The target is a Bro-N domain-containing protein from bacteria, and the chain shown may be only one domain of it. The binder is a nanobody, a single antibody domain that meets its target mainly through three loops, CDR1, CDR2 and CDR3. No binding was ever measured here: the structures and the effects on binding are all computed.

Target sequence: MMKRDLIVFEHERFELTGYDVWMTAGEIASLLGVTIMKVRCIINRMRSQLAVNLDLISKYDLLESGYKDELYNLECVIAISYHVHTGLASEFRRWICDRVTRRKERAMIVYL

Starting binder sequence: QVQLQESGGGVVGPGGSLRLACAFSGRVRRLYDMAWFRQTPGEERDFVAAINARRGITSYGDFVEGRFTITRDNAKNTVNLQMNFLKPEDTADYYCAALVLLLDGSVRFYWGQGTQVTVSS

Backbone model:
């Protein structure tokens, strides 16, 4: 069973569980506030239009359920988010952009 | 086992309305989404609408352009597709679909038998 990281939306904030993000269509649907069916349709359209190289940004792996499912990396999750027109998707895209521009400014604040 | 039964198809003039219904039955661990797809002869099925059974979140195919509304009766595992401002291009067989988690932990996708919608000019 593969260990992987996720992006989740909890407590009104987006959070990473780590650096190696790989998400199923169901997890992406929950993140972006859409149905799993919509996410699958977006992925199929992207694959048919060659908008991204899915062979480089997706994989199949054994899940906790015992079934293999396709996992999508962060690049693919971001690409999917641009085809989704929910408030969560808009906030997710803003959150990603903010992290890209502020990674140099991370600071540890220690309270004693 | 899992069964889907569509109803409500028929013939209508352009600009008219129809309401499709789909009833889900069968024992599952969780019903994820119920959805509508449509198909014209010789083409692949096209996504129309979906609703998440637990959260009620909806999604639509781009061609819908606000003309269709999917709703769910929470107590009965039944979904409806209200189709307004129908165009000749909407003529197709409409299929209900369900994405479920079975008791054995497997995720399965089920289709109904379909119902014909004809928009005559």
């Amino acid at each position: 069973m593969m260990k992987r990281d996720l992006i989740v939306f909890e407590h009104e904030r987006f959070e990473l569980t780590g650096y190696d993000v790989w998400m199923t269509a169901g997890e992406i649907a929950s993140l972006l506030g859409v149905t799993i069916m919509k996410v699958r349709c977006i992925i199929n359209r992207m694959r048919s239009q060659l908008a991204v190289n899915l062979d480089l940004i997706s994989k199949y792996d054994l899940l906790e359920s015992g079934y293999k499912d396709e996992l999508y990396n962060l690049e693919c999750v971001i690409a999917i988010s641009y085809h989704v027109h929910t408030g969560l998707a808009s906030e997710f895209r803003r959150w990603i952009c903010d992290r890209v521009t502020r990674r140099k400014e991370r600071a540890m604040i220690v309270y004693l | 086992q899992v069964q889907l039964q569509e109803s409500g198809g028929g013939v209508v003039g352009p600009g008219g309305s129809l309401r499709l219904a789909c009833a889900f039955s069968g024992r599952v661990r969780r019903l994820y989404d119920m959805a509508w797809f449509r198909q014209t002869p010789g083409e692949e099925r096209d996504f129309v609408a979906a609703i998440n059974a637990r959260r009620g979140i909806t999604s639509y195919g781009d061609f819908v352009e606000g003309r269709f509304t999917i709703t769910r009766d929470n107590a009965k595992n039944t979904v409806n597709l209200q189709m307004n401002f129908l165009k000749p291009e909407d003529t197709a067989d409409y299929y209900c679909a369900a994405l479920v988690l079975l008791l054995d932990g497997s995720v399965r996708f089920y289709w109904g038998q379909g119902t014909q919608v004809t928009v005559s000019s």

Residues are numbered sequentially along each chain, not by an antibody scheme. The site on the target centers on a loop and helix running from Gly33 to Cys41, with Ser30 just before it and Tyr67 and Asp69 on nearby strands. It mixes greasy side chains (Ile36, Met37) with basic ones (Lys38, Arg40) and one acid (Asp69). In the starting model, the binder's Asp33 in CDR1 hydrogen-bonded to the backbone of target Ile36 and Met37, while binder Ala50 and Ser59, in and beside CDR2, lay against target Thr35. Binder Phe109 in CDR3 covered Met37.

Trial 1 combined three mutations, S59P, D104V and G105R. Binder Ser59 had hydrogen-bonded to both the side chain and the backbone of target Thr35, while Asp104 and Gly105 in CDR3 only grazed target Tyr67. Together, the mutations likely disfavored complex formation, and strongly so. The model no longer placed the binder with confidence. Proline cannot replace the hydroxyl of serine, which may have contributed, but the three changes could not be separated. The parent stayed as it was.

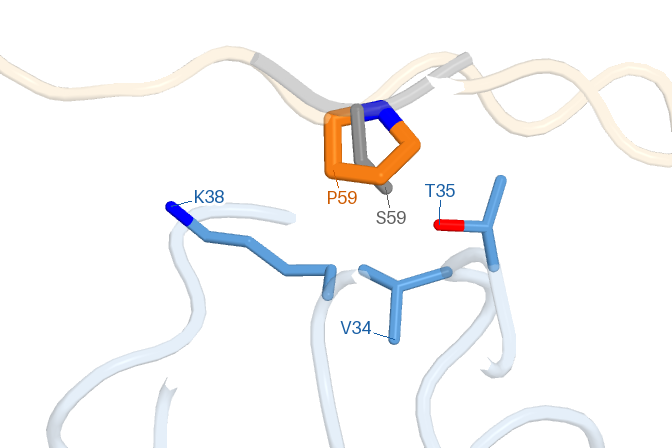
S59P, with the variant laid onto the earlier pose, near target Val34, Thr35 and Lys38; the old side chain is gray, the new one orange and the target blue. Throughout, dashed lines are the polar contacts of just the one model drawn; only those that persist from model to model count as bonds in the text.

Trial 2 made a single mutation, L101R, in CDR3. Leu101 had no lasting contact with the target. Benchmarked against the parent, the L101R variant was predicted to rank higher for binding, and it became the new parent. Arg101 came just within reach of target Tyr67, and the backbone of binder Asp104 gained a hydrogen bond to that tyrosine. A charged side chain probably suits this polar edge better than an unpartnered greasy one.

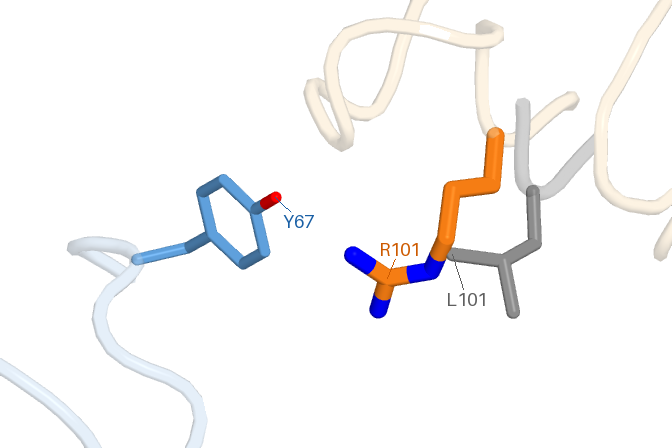
L101R beside target Tyr67.

Trial 3 returned to binder position 59 with S59G alone, removing the side chain that bonded to Thr35. Against the parent, S59G was predicted to leave the binder a far poorer binder, and it was dropped. No confident placement survived. Since glycine, like proline, has no hydroxyl, the lost hydrogen bonds are a plausible cause.

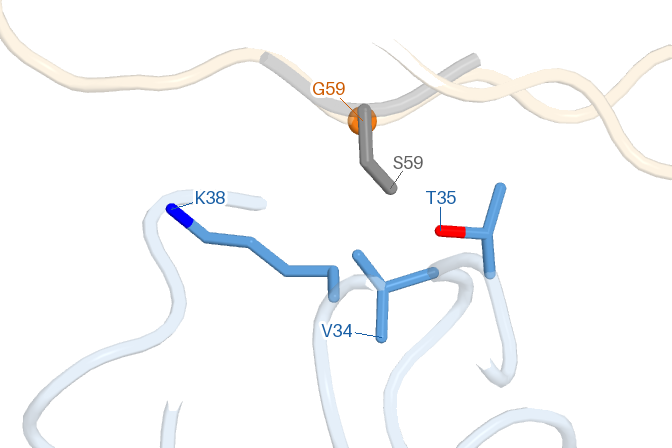
S59G near target Val34, Thr35 and Lys38.

Trial 4 tested G105T in CDR3, where Gly105 had only brushed target Tyr67. On the matter of G105T, binding was predicted to be about unaffected, so the parent was kept. Thr105 now lay against Tyr67, but the backbone hydrogen bond from binder Asp104 to the same residue disappeared. The gain and the loss may have offset each other.

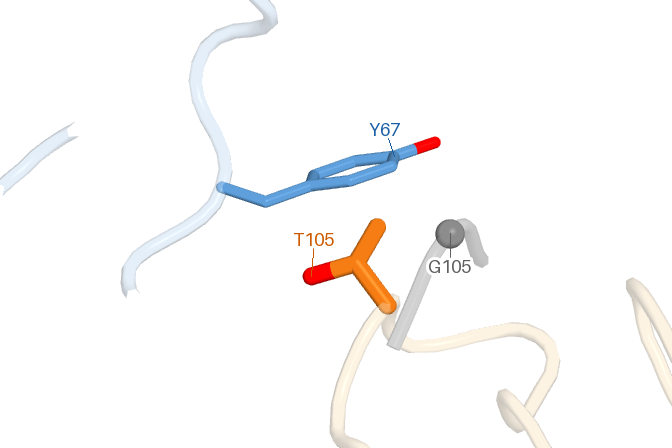
G105T beside target Tyr67.

Trial 5 brought together R55K in CDR2 with L102D and V107E in CDR3. Arg55 had skimmed target Ser30, and neither Leu102 nor Val107 had a steady contact. With the three mutations, the binder appeared, in the model, to bind the target more tightly, and the triple variant became the parent. Glu107 formed a salt bridge with target Arg40, though it also sat near the like charge of Asp69. Binder Arg101 now packed against Tyr67 and formed a salt bridge with Asp69, and binder Leu99 reached Arg40. The Asp104 backbone bond was lost again. Opposite charges meeting probably helped, but no single mutation can claim the gain.

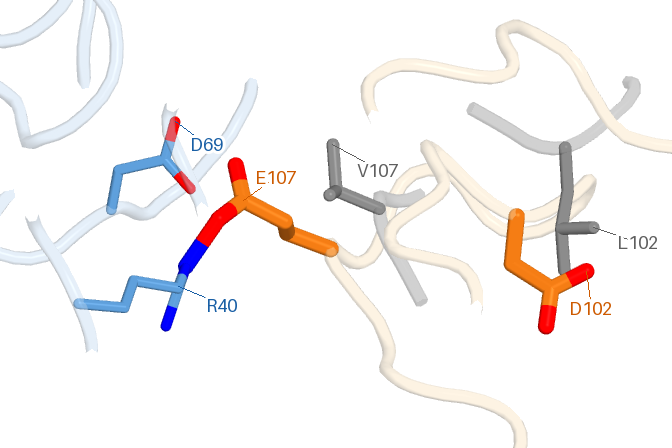
V107E and L102D near target Arg40 and Asp69.

Trial 6 reversed an earlier change with R101L, taking away the arginine that packed on target Tyr67 and paired with Asp69. R101L likely disfavored complex formation, and the parent was retained. Leu101 held no steady contact. Leucine cannot pair with an acid, which fits both this result and that of Trial 2.

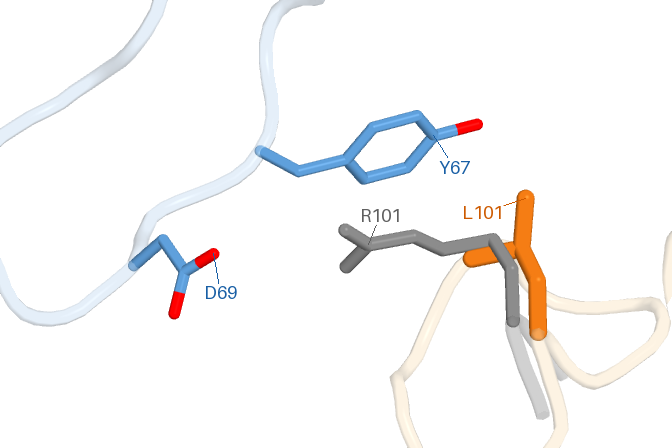
R101L near target Tyr67 and Asp69.

Trial 7 joined Y32F in CDR1 to A98W and R101Y in CDR3. Tyr32 had packed on target Ile36, Ala98 had grazed Met37, and Arg101 had held Tyr67 and Asp69. Benchmarked against the parent, the triple variant was predicted to rank far lower for binding, and it was set aside. Phe32 still covered Ile36, and Tyr101 packed on Tyr67 and hydrogen-bonded to Asp69, but Trp98 found no steady contact and binder Leu99 lost Arg40. Exchanging a salt bridge for a neutral hydrogen bond may have cost something; how much each mutation contributed is unknown.

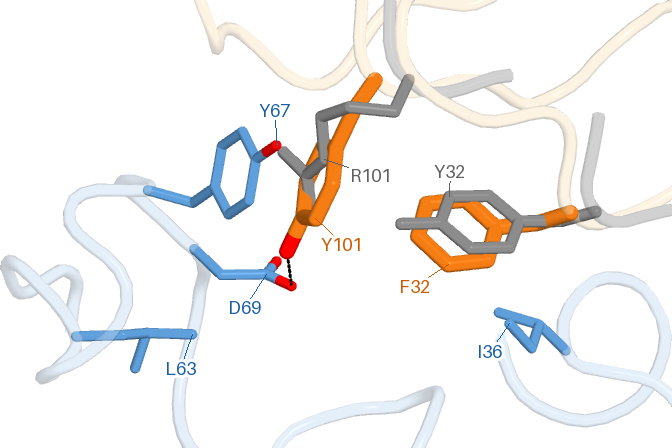
R101Y and Y32F near target Ile36, Leu63, Tyr67 and Asp69.

Trial 8 tested K55G in CDR2, where Lys55 made only a glancing contact with target Ser30. Against the parent, K55G was predicted to leave the binder a poorer binder, and it was not kept. The glancing contact vanished, and so did two others: binder Asp33 against Thr35 and binder Phe37 against Met37. Glycine's extra flexibility may have loosened the loop, though the contacts do not prove it.

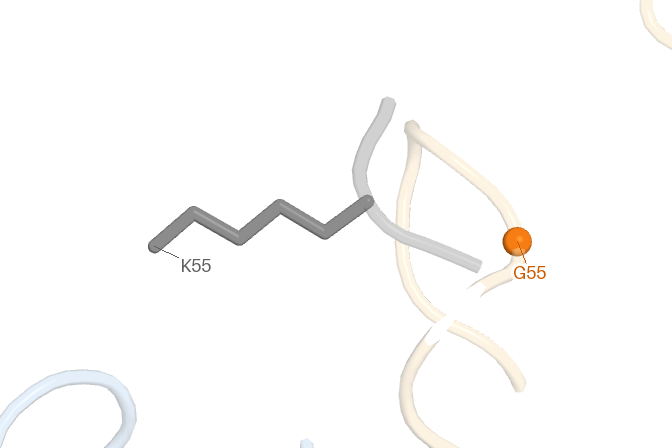
K55G, with the old binder laid onto the new pose; no target residue is close enough to be drawn.

Trial 9 introduced A50Q in CDR2. The small Ala50 had rested against target Thr35 and Met37. On the matter of A50Q, binding was predicted to suffer badly, and the parent stood. The model lost its confident placement. Glutamine is much bulkier than alanine, and there may have been no room for it.

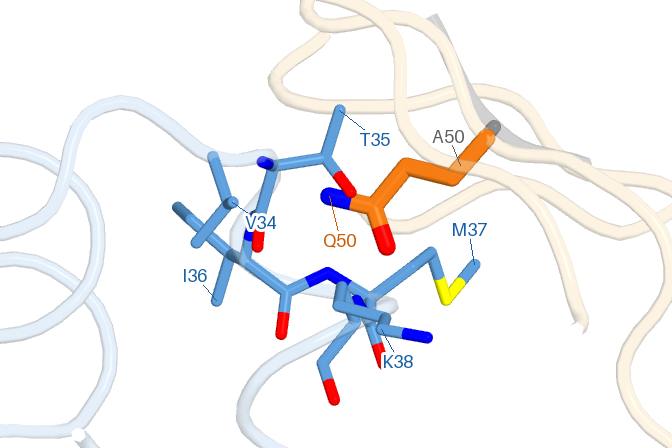
A50Q, with the variant laid onto the earlier pose, near target Val34, Thr35, Ile36, Met37 and Lys38.

Trial 10 tried N52G, also in CDR2, where Asn52 came only lightly up to target Thr35. With N52G, the binder appeared, by prediction, to bind the target less tightly, and the mutation was discarded. Gly52 kept the light touch, binder Ile57 gained contact with Thr35, and binder Asp33 lost its own. This exchange does not clearly explain the drop; added loop flexibility is one possibility.

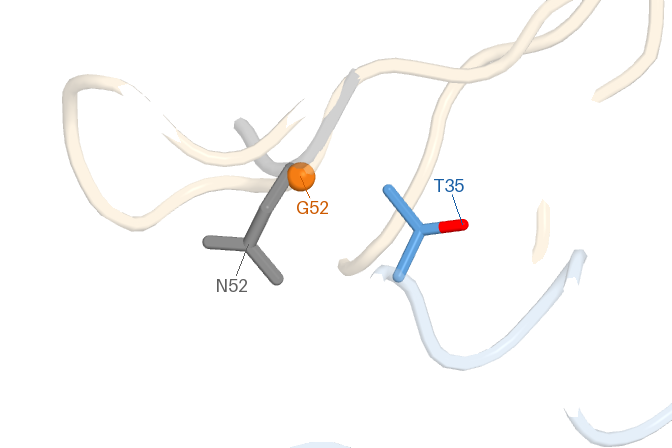
N52G near target Thr35.

Trial 11 replaced an aromatic ring with a smaller greasy side chain, F109L, in CDR3. Phe109 had packed on target Met37. F109L likely favored complex formation, and it was carried forward into a new parent. Leu109 still packed on Met37, so the listed contacts do not explain the gain; a smaller side chain may simply have fitted better.

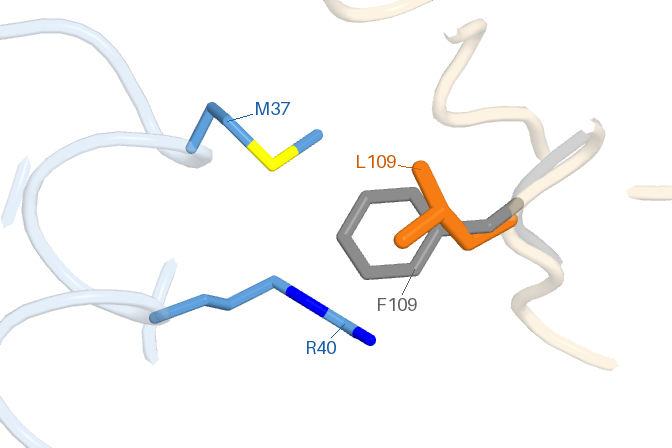
F109L near target Met37 and Arg40.

Trial 12 went back to binder position 50 with A50V, a modest enlargement of the alanine touching target Thr35 and Met37. Benchmarked against the parent, the A50V variant was predicted to rank far lower for binding, and it was rejected. Again no confident placement emerged. Valine is greasy, so lack of space seems a likelier problem than polarity.

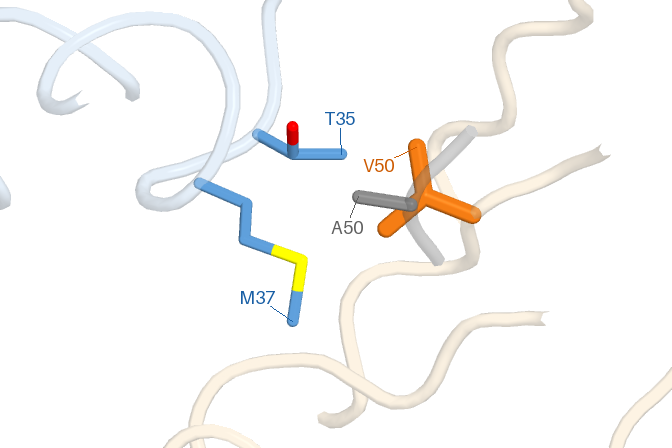
A50V near target Thr35 and Met37.

Trial 13 grouped D33N, K55R and R101A. Asp33 bonded to the backbone of target Ile36 and Met37, Lys55 skimmed Ser30, and Arg101 paired with Asp69. Against the parent, the trio was predicted to leave the binder a far poorer binder, and the parent remained. The complex had no confident placement. Alanine at 101 cannot form the salt bridge, and asparagine at 33 lacks aspartate's charge, but the blame cannot be divided.

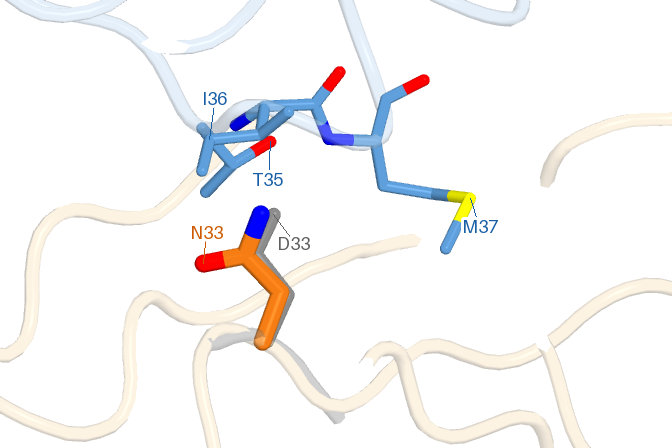
D33N, with the variant laid onto the earlier pose, near target Thr35, Ile36 and Met37.

Trial 14 put a polar side chain at binder position 50 with A50N, again replacing the alanine against Thr35 and Met37. On the matter of A50N, binding was predicted to suffer severely, and the parent was unchanged. Confidence in the placement was lost once more. Asparagine, like glutamine and valine, is larger than alanine, which is consistent with a tight space.

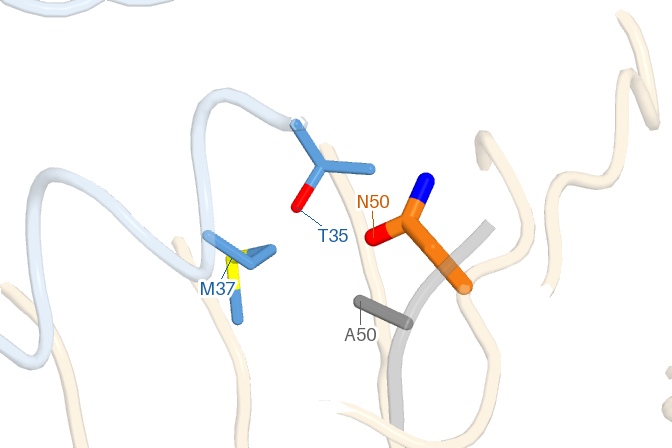
A50N near target Thr35 and Met37.

Trial 15 shortened binder position 55 with K55A, removing the lysine that skimmed target Ser30. With K55A, the binder appeared, in the model, to bind the target about as tightly, and the parent was kept. Ala55 made no steady contact, which suggests that the lysine side chain contributed little.

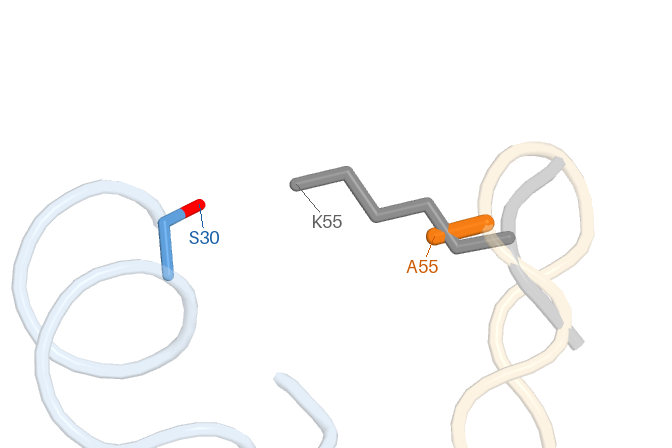
K55A near target Ser30.

Trial 16 placed a large aromatic residue in CDR3 with G105Y, where glycine had only grazed target Tyr67. G105Y likely left complex formation about unaffected, and the parent was not replaced. Tyr105 packed on Tyr67, yet this extra aromatic contact brought no predicted benefit, much as with threonine.

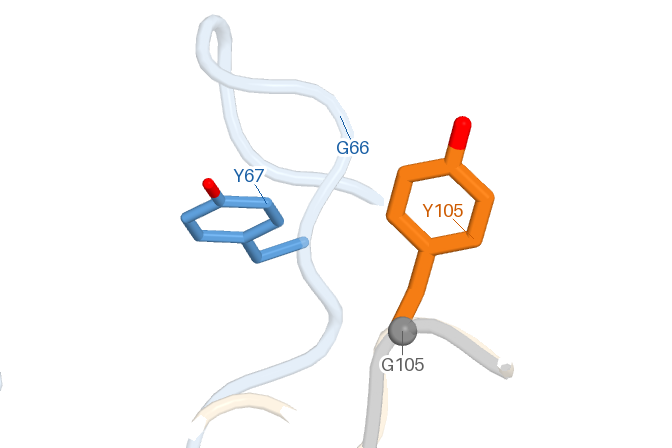
G105Y near target Gly66 and Tyr67.

Trial 17 combined R29T and D33N in CDR1 with A50L in CDR2. Arg29 had hydrogen-bonded to target Tyr67, Asp33 to the backbone of Ile36 and Met37, and Ala50 had lain against Thr35 and Met37. Benchmarked against the parent, this variant was predicted to rank far lower for binding, and it was abandoned. No confident placement remained. Leucine's bulk at 50 may have mattered, but the mutations were not tested apart.

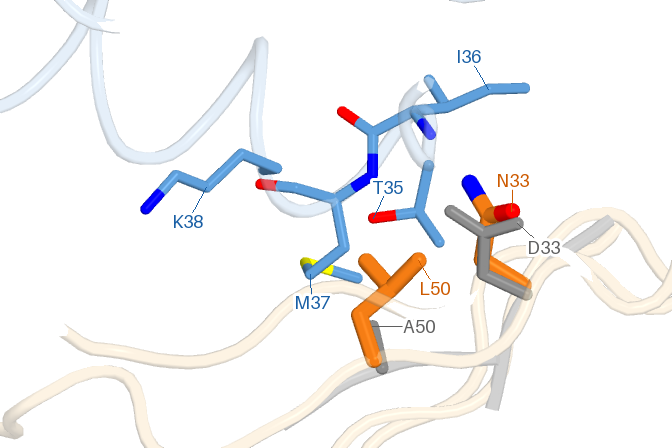
D33N and A50L, with the variant laid onto the earlier pose, near target Thr35, Ile36, Met37 and Lys38.

Trial 18 trimmed binder Ile57 in CDR2 with I57V. Ile57 had packed on target Val34. Against the parent, I57V was predicted to leave the binder about unchanged, and it was not adopted. Val57 still packed on Val34, as expected of a similar greasy side chain.

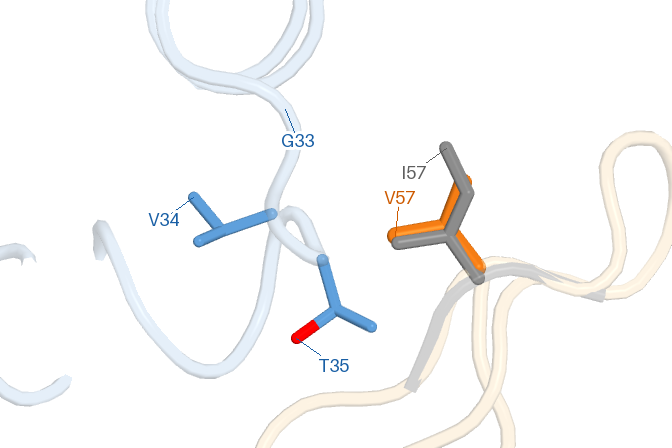
I57V near target Gly33, Val34 and Thr35.

The best design was therefore the parent set in Trial 11, carrying L101R, R55K, L102D, V107E and F109L. It was predicted to bind far better than the starting design.

Final binder sequence: QVQLQESGGGVVGPGGSLRLACAFSGRVRRLYDMAWFRQTPGEERDFVAAINARKGITSYGDFVEGRFTITRDNAKNTVNLQMNFLKPEDTADYYCAALVRDLDGSERLYWGQGTQVTVSS

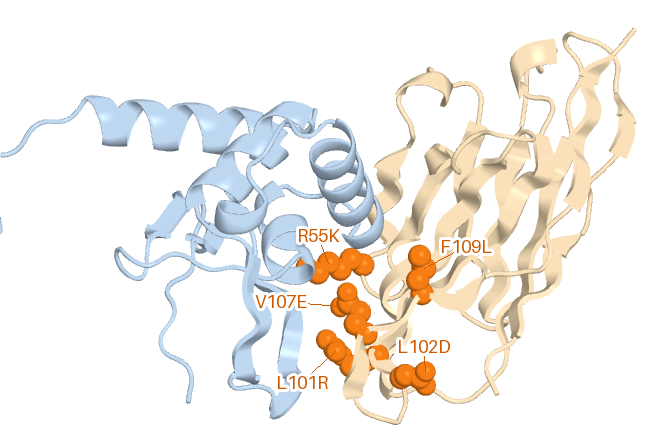
The whole final complex, with the target pale blue, the binder pale orange and the side chains that differ from the start shown as orange spheres.

What this target wants from a binder, as far as the predictions go, is a close fit around Thr35 and Met37 with charges placed at the edge. They favor serine at binder position 59, to hydrogen-bond with Thr35, and alanine at 50, where every larger residue tried came with a large predicted loss, although leucine was tried only in company. They also favor keeping aspartate at 33, facing the backbone of Ile36 and Met37, though its replacement was never tested alone. In CDR3, arginine at 101 suits Tyr67 and Asp69 better than leucine does, and glutamate at 107 can pair with Arg40, though its own share of the gain is unproven. Leucine is preferred to phenylalanine at 109, against Met37. A greasy residue, isoleucine or valine, serves at 57 beside Val34. Position 105 gained nothing from added contact with Tyr67, and position 55 tolerated alanine. Glycine is best avoided at 52, 55 and 59.